The site on this HEAT repeat domain-containing protein posed a problem of mixed chemistry: its helices exposed methionines and aromatic rings among charged and polar groups. A binder had to cover the greasy surface without stripping water from charges it could not pair. All structures and binding outcomes here were computed, and none was measured experimentally.

Target sequence: MSNTLERAFNTLKSGNAEERAEAVTFLGEEQYAPAVPYLAQLVREGDPGTRYLAAQALSKIGDEAESAVTDLLVALRFDDMFLRMAATAALINIGHPAVPGLVKALFDDNKAVRRASAMALGKIGSERAIKPLEVACKDGDAGVSRFAKEAIERIQEQSA

Starting minibinder: SAIKDMKELIGKRAKKAKDPVTVQELEILVEELQADIDDNDDPDKRELLEELKKLLRRLRRRRR

Modelled complex:
Amino acid sequence: MSNTLERAFNTLKSGNAEERAEAVTFLGEEQYAPAVPYLAQLVREGDPGTRYLAAQALSKIGDEAESAVTDLLVALRFDDMFLRMAATAALINIGHPAVPGLVKALFDDNKAVRRASAMALGKIGSERAIKPLEVACKDGDAGVSRFAKEAIERIQEQSA
Amino acid sequence: SAIKDMKELIGKRAKKAKDPVTVQELEILVEELQADIDDNDDPDKRELLEELKKLLRRLRRRRR
Repeated sequence: MSNTLERAFNTLKSGNAEERAEAVTFLGEEQYAPAVPYLAQLVREGDPGTRYLAAQALSKIGDEAESAVTDLLVALRFDDMFLRMAATAALINIGHPAVPGLVKALFDDNKAVRRASAMALGKIGSERAIKPLEVACKDGDAGVSRFAKEAIERIQEQSA
Repeated sequence: SAIKDMKELIGKRAKKAKDPVTVQELEILVEELQADIDDNDDPDKRELLEELKKLLRRLRRRRR
């Protein structure tokens, strides 16, 4: 039981790339929160495949992955659609603790970051994001503007 | 082509049960790709979007 989790956790710290990938996947499936700091490091410093798997594992861990929020926000900037997808899902599943960083990211100079943050804020459903999203509705990028409008609608539907 | 490689990767992930592309992940990817197409239309991206939507419908049916 815990012996298997401990072995996977140790592999995360000292295994080769293939062993780490398997450990990351297993620890995410088990929602093993003690792995969060190391998974966040892998999002930051891993190779592209490892970064994706670590972000996906953080997504499965959910709200207990709060300490990874900063690294996940940085991950939105990579030119890697799968990583951005997994990081966005992780931020959504972390929920309210991710909202302040996502609001800031809503005005990033990178339109992919702005698009992902507007989408994430709408799926989280925090009313605190409505005012920033109203500003984002005027974004010069049509994708950002559309996601911001949809996010406000979703948040307001949850409030009704 | 990049579209062909992406289809193969998504297909492999969907087949490998231990690390499947989730419904949530596909929903995010479909929305991001739609925004890219709206910004700069591309027949290859349209084809990928259709394949992703098809996969999403299949996965939603399986979750029951």

The binder's second helix lay along the site, while its first touched the target's Phe82. Replacements always refer to the 64-residue binder. Residues numbered above 64 belong to the target, and lower-numbered target residues are identified as such.

## Met6Gln + Val21Pro

Met6, in the first helix, rested on Phe82, while Val21, in the loop, had no lasting partner. This variant's affinity was estimated to be higher than the starting design's, and both replacements were kept. Gln6 reached Met81 as well as Phe82, and the binder's Asp19 paired with target Lys60, though near target Glu29. Pro21 made no stable contact but may have stiffened the loop.

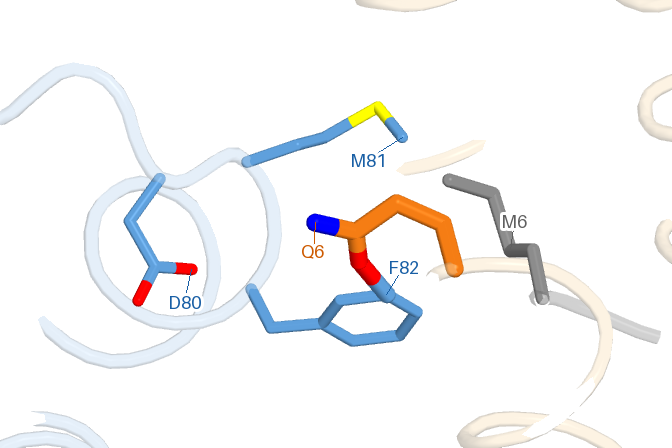
Met6Gln beside target Asp80, Met81 and Phe82, with the old side chain gray, the new one orange and target residues blue. Here and below, any dashes link polar atoms that lie close in one sampled model; the description keeps to bonds found in a majority of the models.

## Arg13Met + Gln24Tyr

Arg13, in the first helix, hydrogen-bonded to target Tyr52, and Gln24, in the second, to Asn93. Predicted engagement faded relative to the best design so far. Met13 touched Phe82, and Tyr24 lay against Ile92 and Lys123. Both hydrogen bonds disappeared, although that alone need not explain the decline.

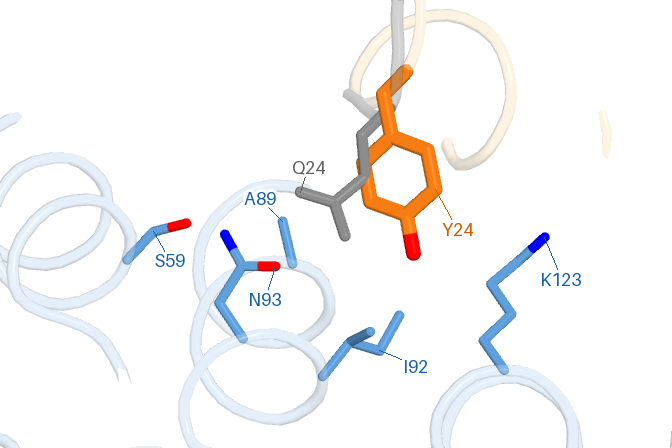
Gln24Tyr with target Ile92, Asn93 and Lys123.

## Lys18Met + Gln24Asn + Ile28Arg

Loop residue Lys18 grazed target Glu29, Gln24 bonded to Asn93, and Ile28 nestled among Met85, Thr88, Ala89 and Met119. The bottom line was far poorer predicted binding. The binder could not be placed reliably, plausibly because arginine brought a charge into a largely nonpolar patch.

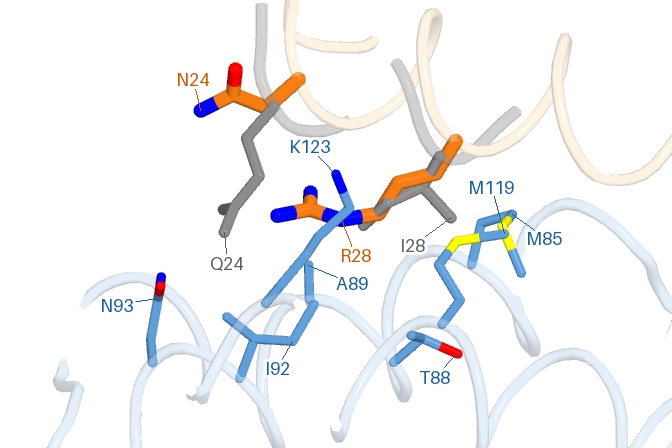
Ile28Arg + Gln24Asn with target Met85, Asn93 and Met119.

## Leu29Tyr + Glu32Asp

Midway along the second helix, Leu29 touched Met81, Phe82 and Met85, and Glu32 formed a salt bridge with Arg84. With these replacements, the binder was predicted to bind more loosely. Tyr29 lost Phe82, and Asp32 only skimmed its neighbors. Being one carbon shorter, aspartate probably could not sustain the bridge.

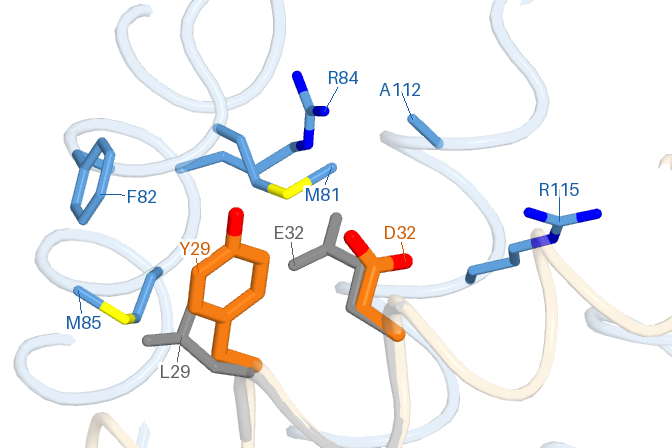
Leu29Tyr + Glu32Asp with target Met81, Phe82, Arg84 and Met85.

## Gln24Arg + Ile28Ala

Gln24 bonded to Asn93, while Ile28 covered the patch between Met85 and Met119. Affinity was estimated to be far below that of the best design so far. Arg24 kept the hydrogen bond, but Ala28 reached only Met85, suggesting that a methyl group left the patch underfilled.

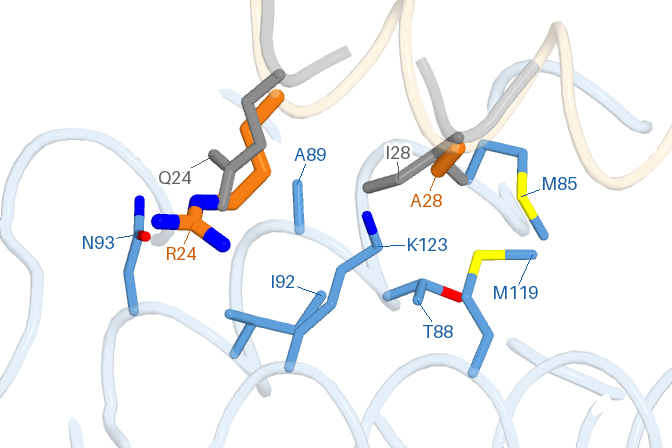
Gln24Arg + Ile28Ala with target Met85, Asn93 and Met119.

## Leu9Phe + Leu33Phe

Leu9, in the first helix, leaned on Phe82, and Leu33, in the second, brushed Met81. Modelled engagement weakened. Phe9 added target Tyr52 and Phe33 settled against Met81, so the contacts did not explain the loss.

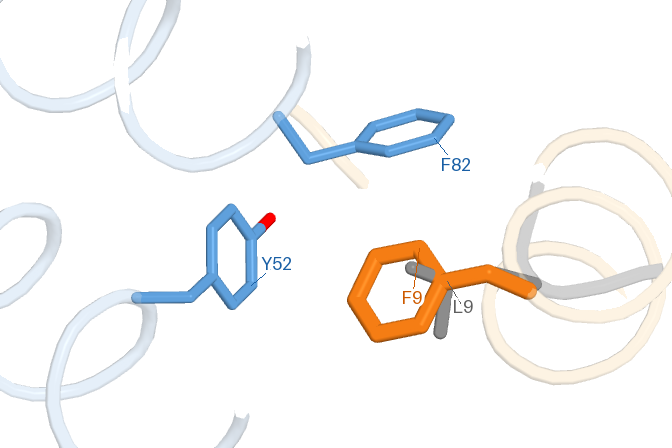
Leu9Phe with target Tyr52 and Phe82.

## Leu9Glu + Asp19Asn + Ile28Phe

Leu9 touched Phe82, Asp19 paired with target Lys60, and Ile28 occupied the nonpolar patch. The prediction came down to poorer binding. Glu9 still touched Phe82, Asn19 traded its salt bridge for contact with target Thr25, and Phe28 lost Met85 while gaining Ile92 and Lys123. The missing charge pair or the ring's different shape may have been responsible.

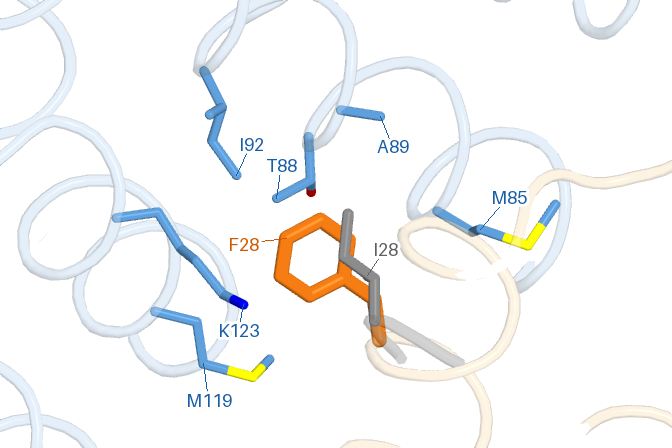
Ile28Phe with target Met85, Ile92, Met119 and Lys123.

## Gln6Met + Ala35Phe

Gln6 lay against Met81 and Phe82, and Ala35, in the second helix, against Arg115 and Phe147. Once both were replaced, the binder was expected to hold more loosely. Met6 kept the same partners, and Phe35 added Gly143. Crowding by the ring or loss of the glutamine amide might have mattered, but the contacts gave no clear answer.

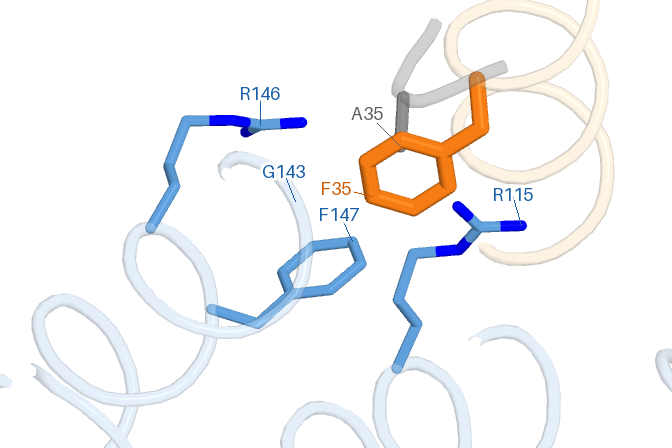
Ala35Phe with target Arg115, Gly143 and Phe147.

## Glu25Lys + Asp39Tyr

The binder's Glu25 hydrogen-bonded to target Gln56 and touched Met85, while Asp39, farther along the second helix, bridged Lys111 and Arg115. Estimated affinity fell far below that of the best design so far. Lys25 bonded to target Ser59 instead, and Tyr39 made only glancing contacts. Removing two acids and adding a base probably suited this lysine- and arginine-rich surface poorly.

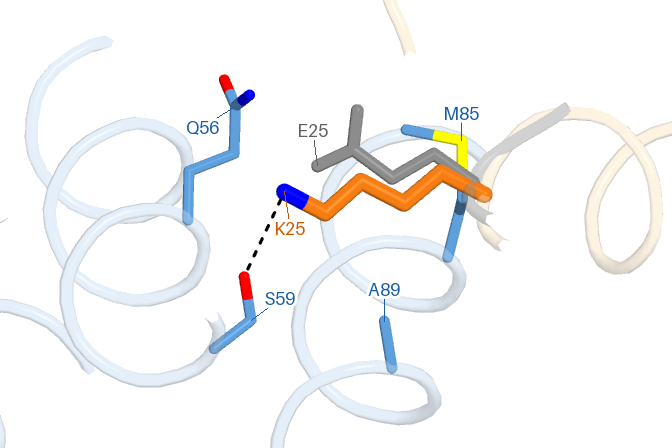
Glu25Lys with target Gln56, Ser59 and Met85.

## Arg13Trp + Ala35Tyr + Asp36Tyr

Arg13 bonded to target Tyr52, Ala35 touched Arg115 and Phe147, and Asp36 paired with Arg115. Engagement was predicted to fade. Trp13 moved to Phe82, Tyr35 met Gly143 and Phe147, and Tyr36 found no lasting partner. Neither tyrosine retained Arg115, a plausible cost.

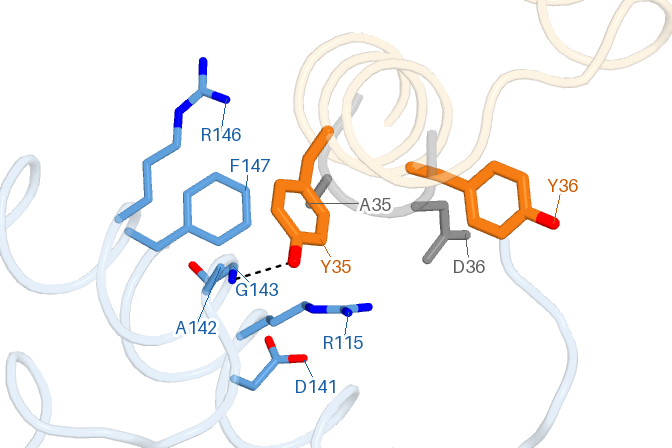
Ala35Tyr + Asp36Tyr with target Arg115, Gly143 and Phe147.

## Arg13Met + Ile28Val + Asp39Ser

Arg13 engaged target Tyr52, Ile28 the nonpolar patch, and Asp39 both Lys111 and Arg115. The computed verdict was much poorer binding. Met13 scarcely reached the tyrosine, Val28 lost Ala89, and Ser39 offered a hydrogen bond to Arg115 in place of the salt bridges. Several modest losses may have added up.

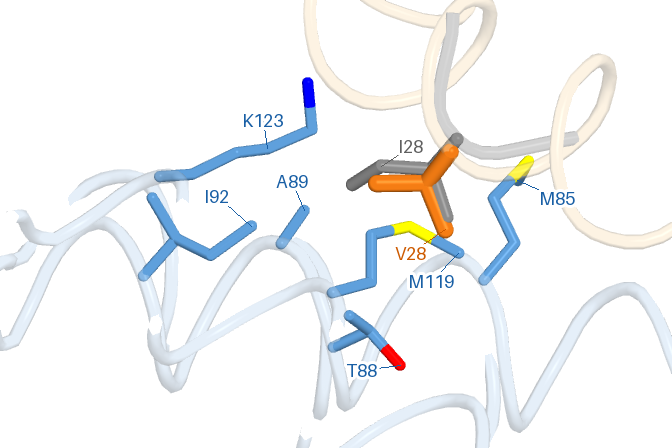
Ile28Val with target Met85, Thr88, Ala89 and Met119.

## Asp19Glu + Leu29Phe + Asp39Asn

Asp19 paired with target Lys60, Leu29 touched Met81, Phe82 and Met85, and Asp39 bridged Lys111 and Arg115. The altered binder was modelled as binding more loosely. Glu19 kept its bridge and added target Leu53 and Gln56, but Phe29 lost Phe82, Asn39 formed no bridges, and the binder's Glu32 lost its bridge to Arg84. As with tyrosine, a ring at position 29 may have fitted awkwardly.

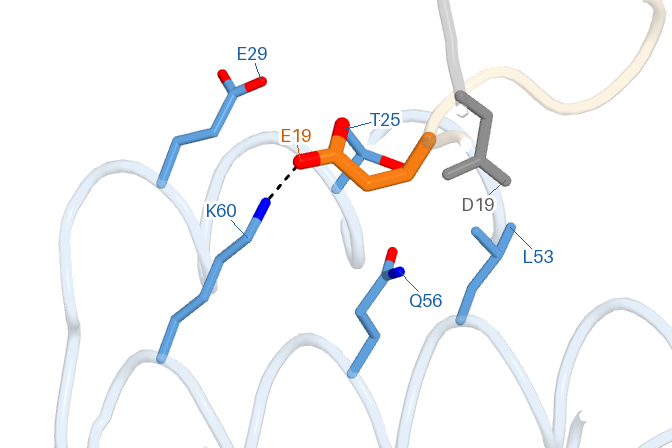
Asp19Glu with target Leu53, Gln56 and Lys60, the old binder overlaid on the new pose.

## Arg13Gly + Gln24Phe

Arg13 and Gln24 hydrogen-bonded to the target's Tyr52 and Asn93, respectively. Affinity was estimated to be close to that of the best design so far, which was retained. Gly13 had no stable contact, and Phe24 rested on Ala89 and Ile92. Either those hydrogen bonds contributed little or the new packing compensated.

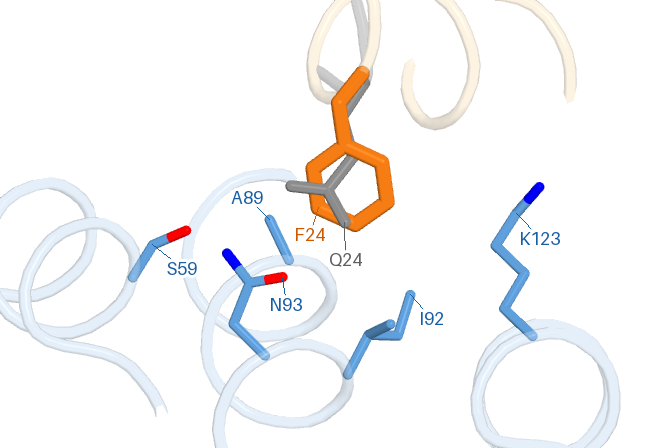
Gln24Phe with target Ala89, Ile92 and Asn93.

## Leu9Lys + Ile10Glu

Leu9 and Ile10 both met Phe82 from the first helix. Predicted engagement remained steady, and the variant was not adopted. Neither new side chain held the target, but the binder's Glu27 and Glu31 gained salt bridges to Lys123 and Arg146, perhaps offsetting the lost packing.

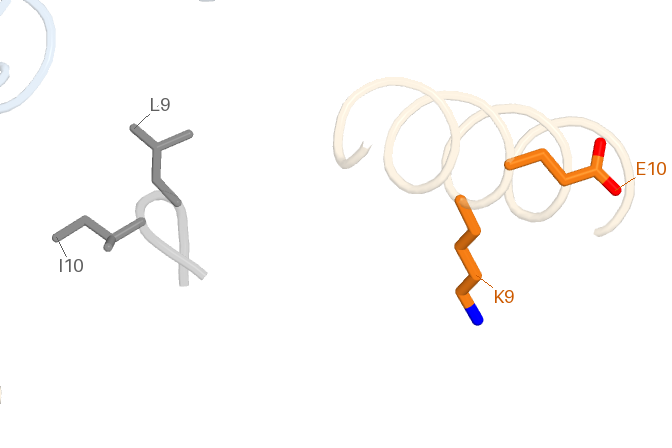
Leu9Lys + Ile10Glu, the old binder overlaid on the new pose, with no target residue near enough to draw.

## Lys18Phe + Leu29Glu + Asp39Ile

Lys18 grazed target Glu29, the binder's Leu29 touched Met81, Phe82 and Met85, and Asp39 bridged Lys111 and Arg115 near Asp141. On balance, predicted binding was about unchanged, and nothing was carried forward. The binder shifted, with Phe18 brushing target Thr25, the new glutamate touching both methionines, and Ile39 meeting Ala142. Relief of repulsion from Asp141 may have helped balance the lost bridges.

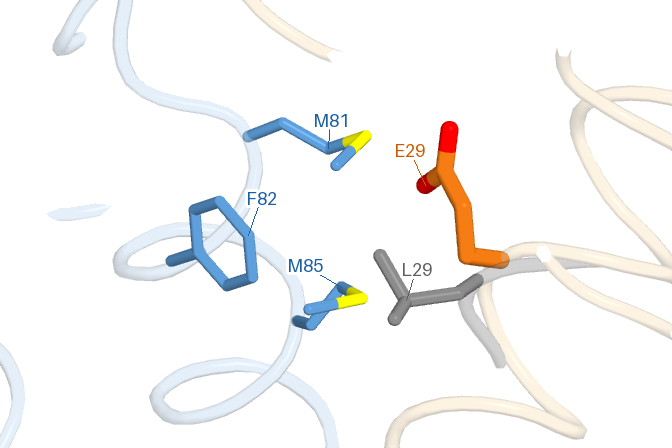
Leu29Glu with target Met81, Phe82 and Met85.

## Ile10Phe + Asp38Glu

Ile10 rested on Phe82, while Asp38, in the second helix, hardly reached Arg146. With these replacements, the binder was predicted to bind more tightly, and it became the best design so far. Phe10 contacted the target's Tyr52 and Phe82, Glu38 formed a salt bridge with Arg146, and the binder's Gln6 gained hydrogen bonds to the backbone of Asp79 and Met81. Greater reach at either replaced position could explain the gain.

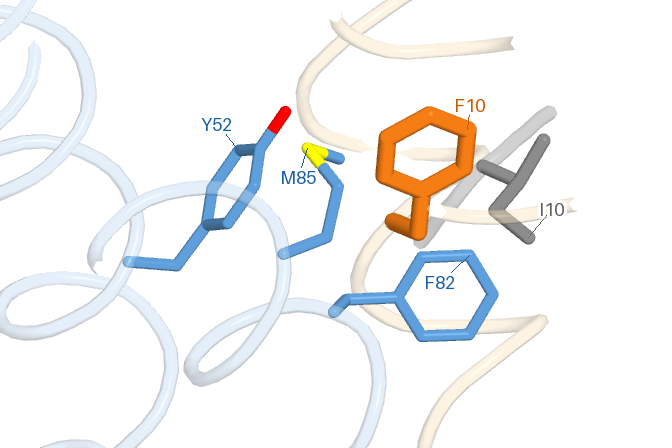
Ile10Phe with target Tyr52, Phe82 and Met85, the old binder overlaid on the new pose.

## Lys16Arg + Gln24Arg + Glu31Phe

Lys16, in the first helix, paired with target Glu18, Gln24 bonded to Asn93, and Glu31 lay on Met119 and Phe147 near Glu150. Computed engagement faded against the updated best design. Arg16 kept the salt bridge, Arg24 the hydrogen bond and Phe31 the packing, leaving no evident cause among the contacts.

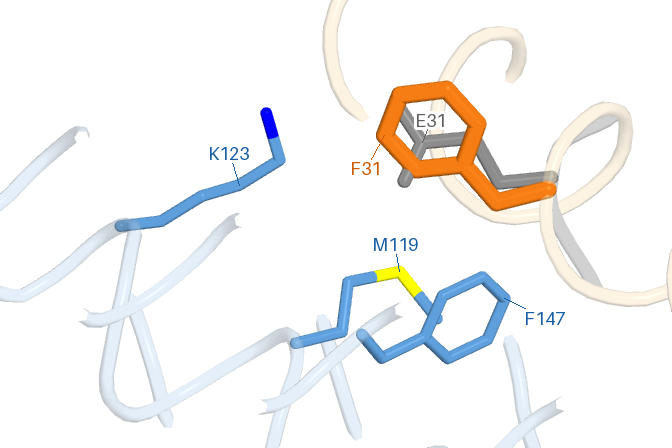
Glu31Phe with target Met119, Lys123 and Phe147.

## Gln6Lys + Arg13Lys + Gln24Arg

Gln6 bonded to the backbone of Asp79 and Met81, Arg13 leaned on target Tyr52, and Gln24 bonded to Asn93. The upshot was far poorer predicted binding. Arg24 retained its bond, but Lys6 kept only Phe82, Lys13 lost contact, and the binder's Phe10 left the tyrosine. Unlike glutamine, lysine's side chain cannot accept a hydrogen bond, which may have helped unseat the first helix.

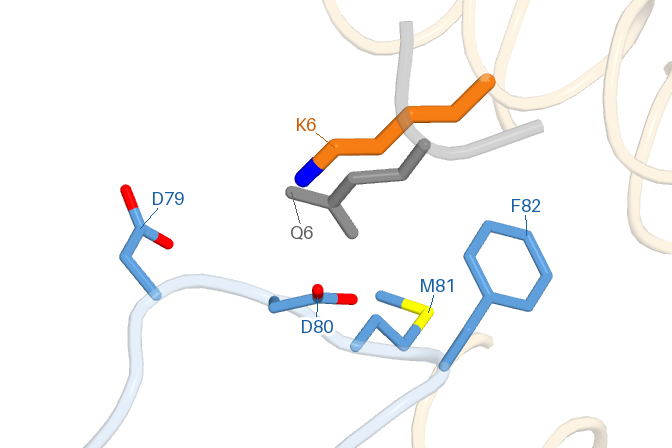
Gln6Lys with target Asp79, Asp80, Met81 and Phe82.

## Arg13Leu + Glu25Gln + Glu32Met

Arg13 touched target Tyr52, Glu25 bonded to target Gln56 and touched Met85, and Glu32 paired with Arg84 beside Met81. Once these replacements were made, the binder was predicted to hold more tightly, and all three were kept. Leu13 met the target's Gly49 and Leu53, Gln25 preserved the hydrogen bond and added Ala89, and Met32 spread across Met81, Arg84, Met85 and Thr88. Broader nonpolar packing, with a renewed bridge from the binder's Asp36 to Arg115, probably outweighed the lost charge pair.

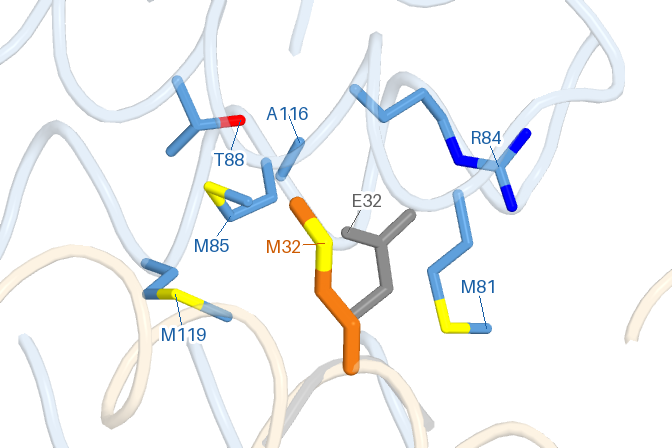
Glu32Met with target Met81, Arg84, Met85 and Thr88.

## What the predictions favored

The best design overall carried Met6Gln + Ile10Phe + Arg13Leu + Val21Pro + Glu25Gln + Glu32Met + Asp38Glu. Its interface was confidently modelled, and its predicted binding was far better than the starting design's.

Final sequence: SAIKDQKELFGKLAKKAKDPPTVQQLEILVEMLQADIEDNDDPDKRELLEELKKLLRRLRRRRR

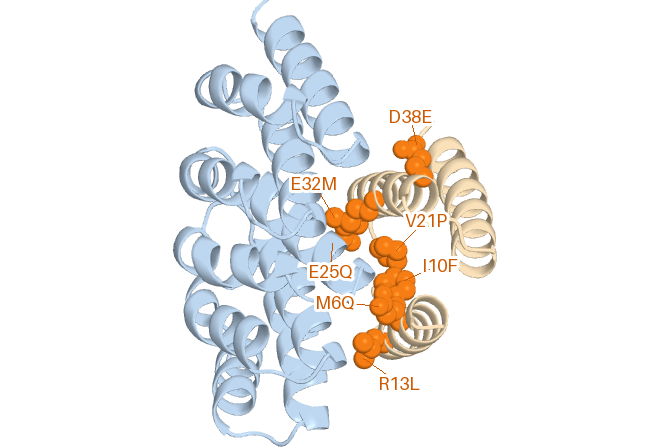
The final complex, with the target pale blue, the binder pale orange and side chains differing from the start as orange spheres.

Because replacements always came in groups, preferences at single positions remained inferences. The predictions favored a nonpolar, nonaromatic center on the binder's second helix, with Ile28, Leu29 and Met32 covering the target's Met81, Met85 and Met119. Position 28 looked especially demanding, since every variant with a smaller, aromatic or charged residue there fared worse.

Around that center, they favored Phe10 against the target's aromatic rings, Leu13 on the neighboring nonpolar surface, and glutamines at binder positions 6 and 25 for hydrogen bonds. Acids at 36, 38 and 39 complemented the target's Lys111, Arg115 and Arg146, although Asp39 was dispensable in one shifted pose.

The predictions argued against rings at binder positions 29 and 35, lysine at 6 or 25, and arginine at 24, all seen only in variants expected to bind more weakly. They favored added size where it reached a suitable partner, as with Phe10 and Glu38, while leaving the central packing intact.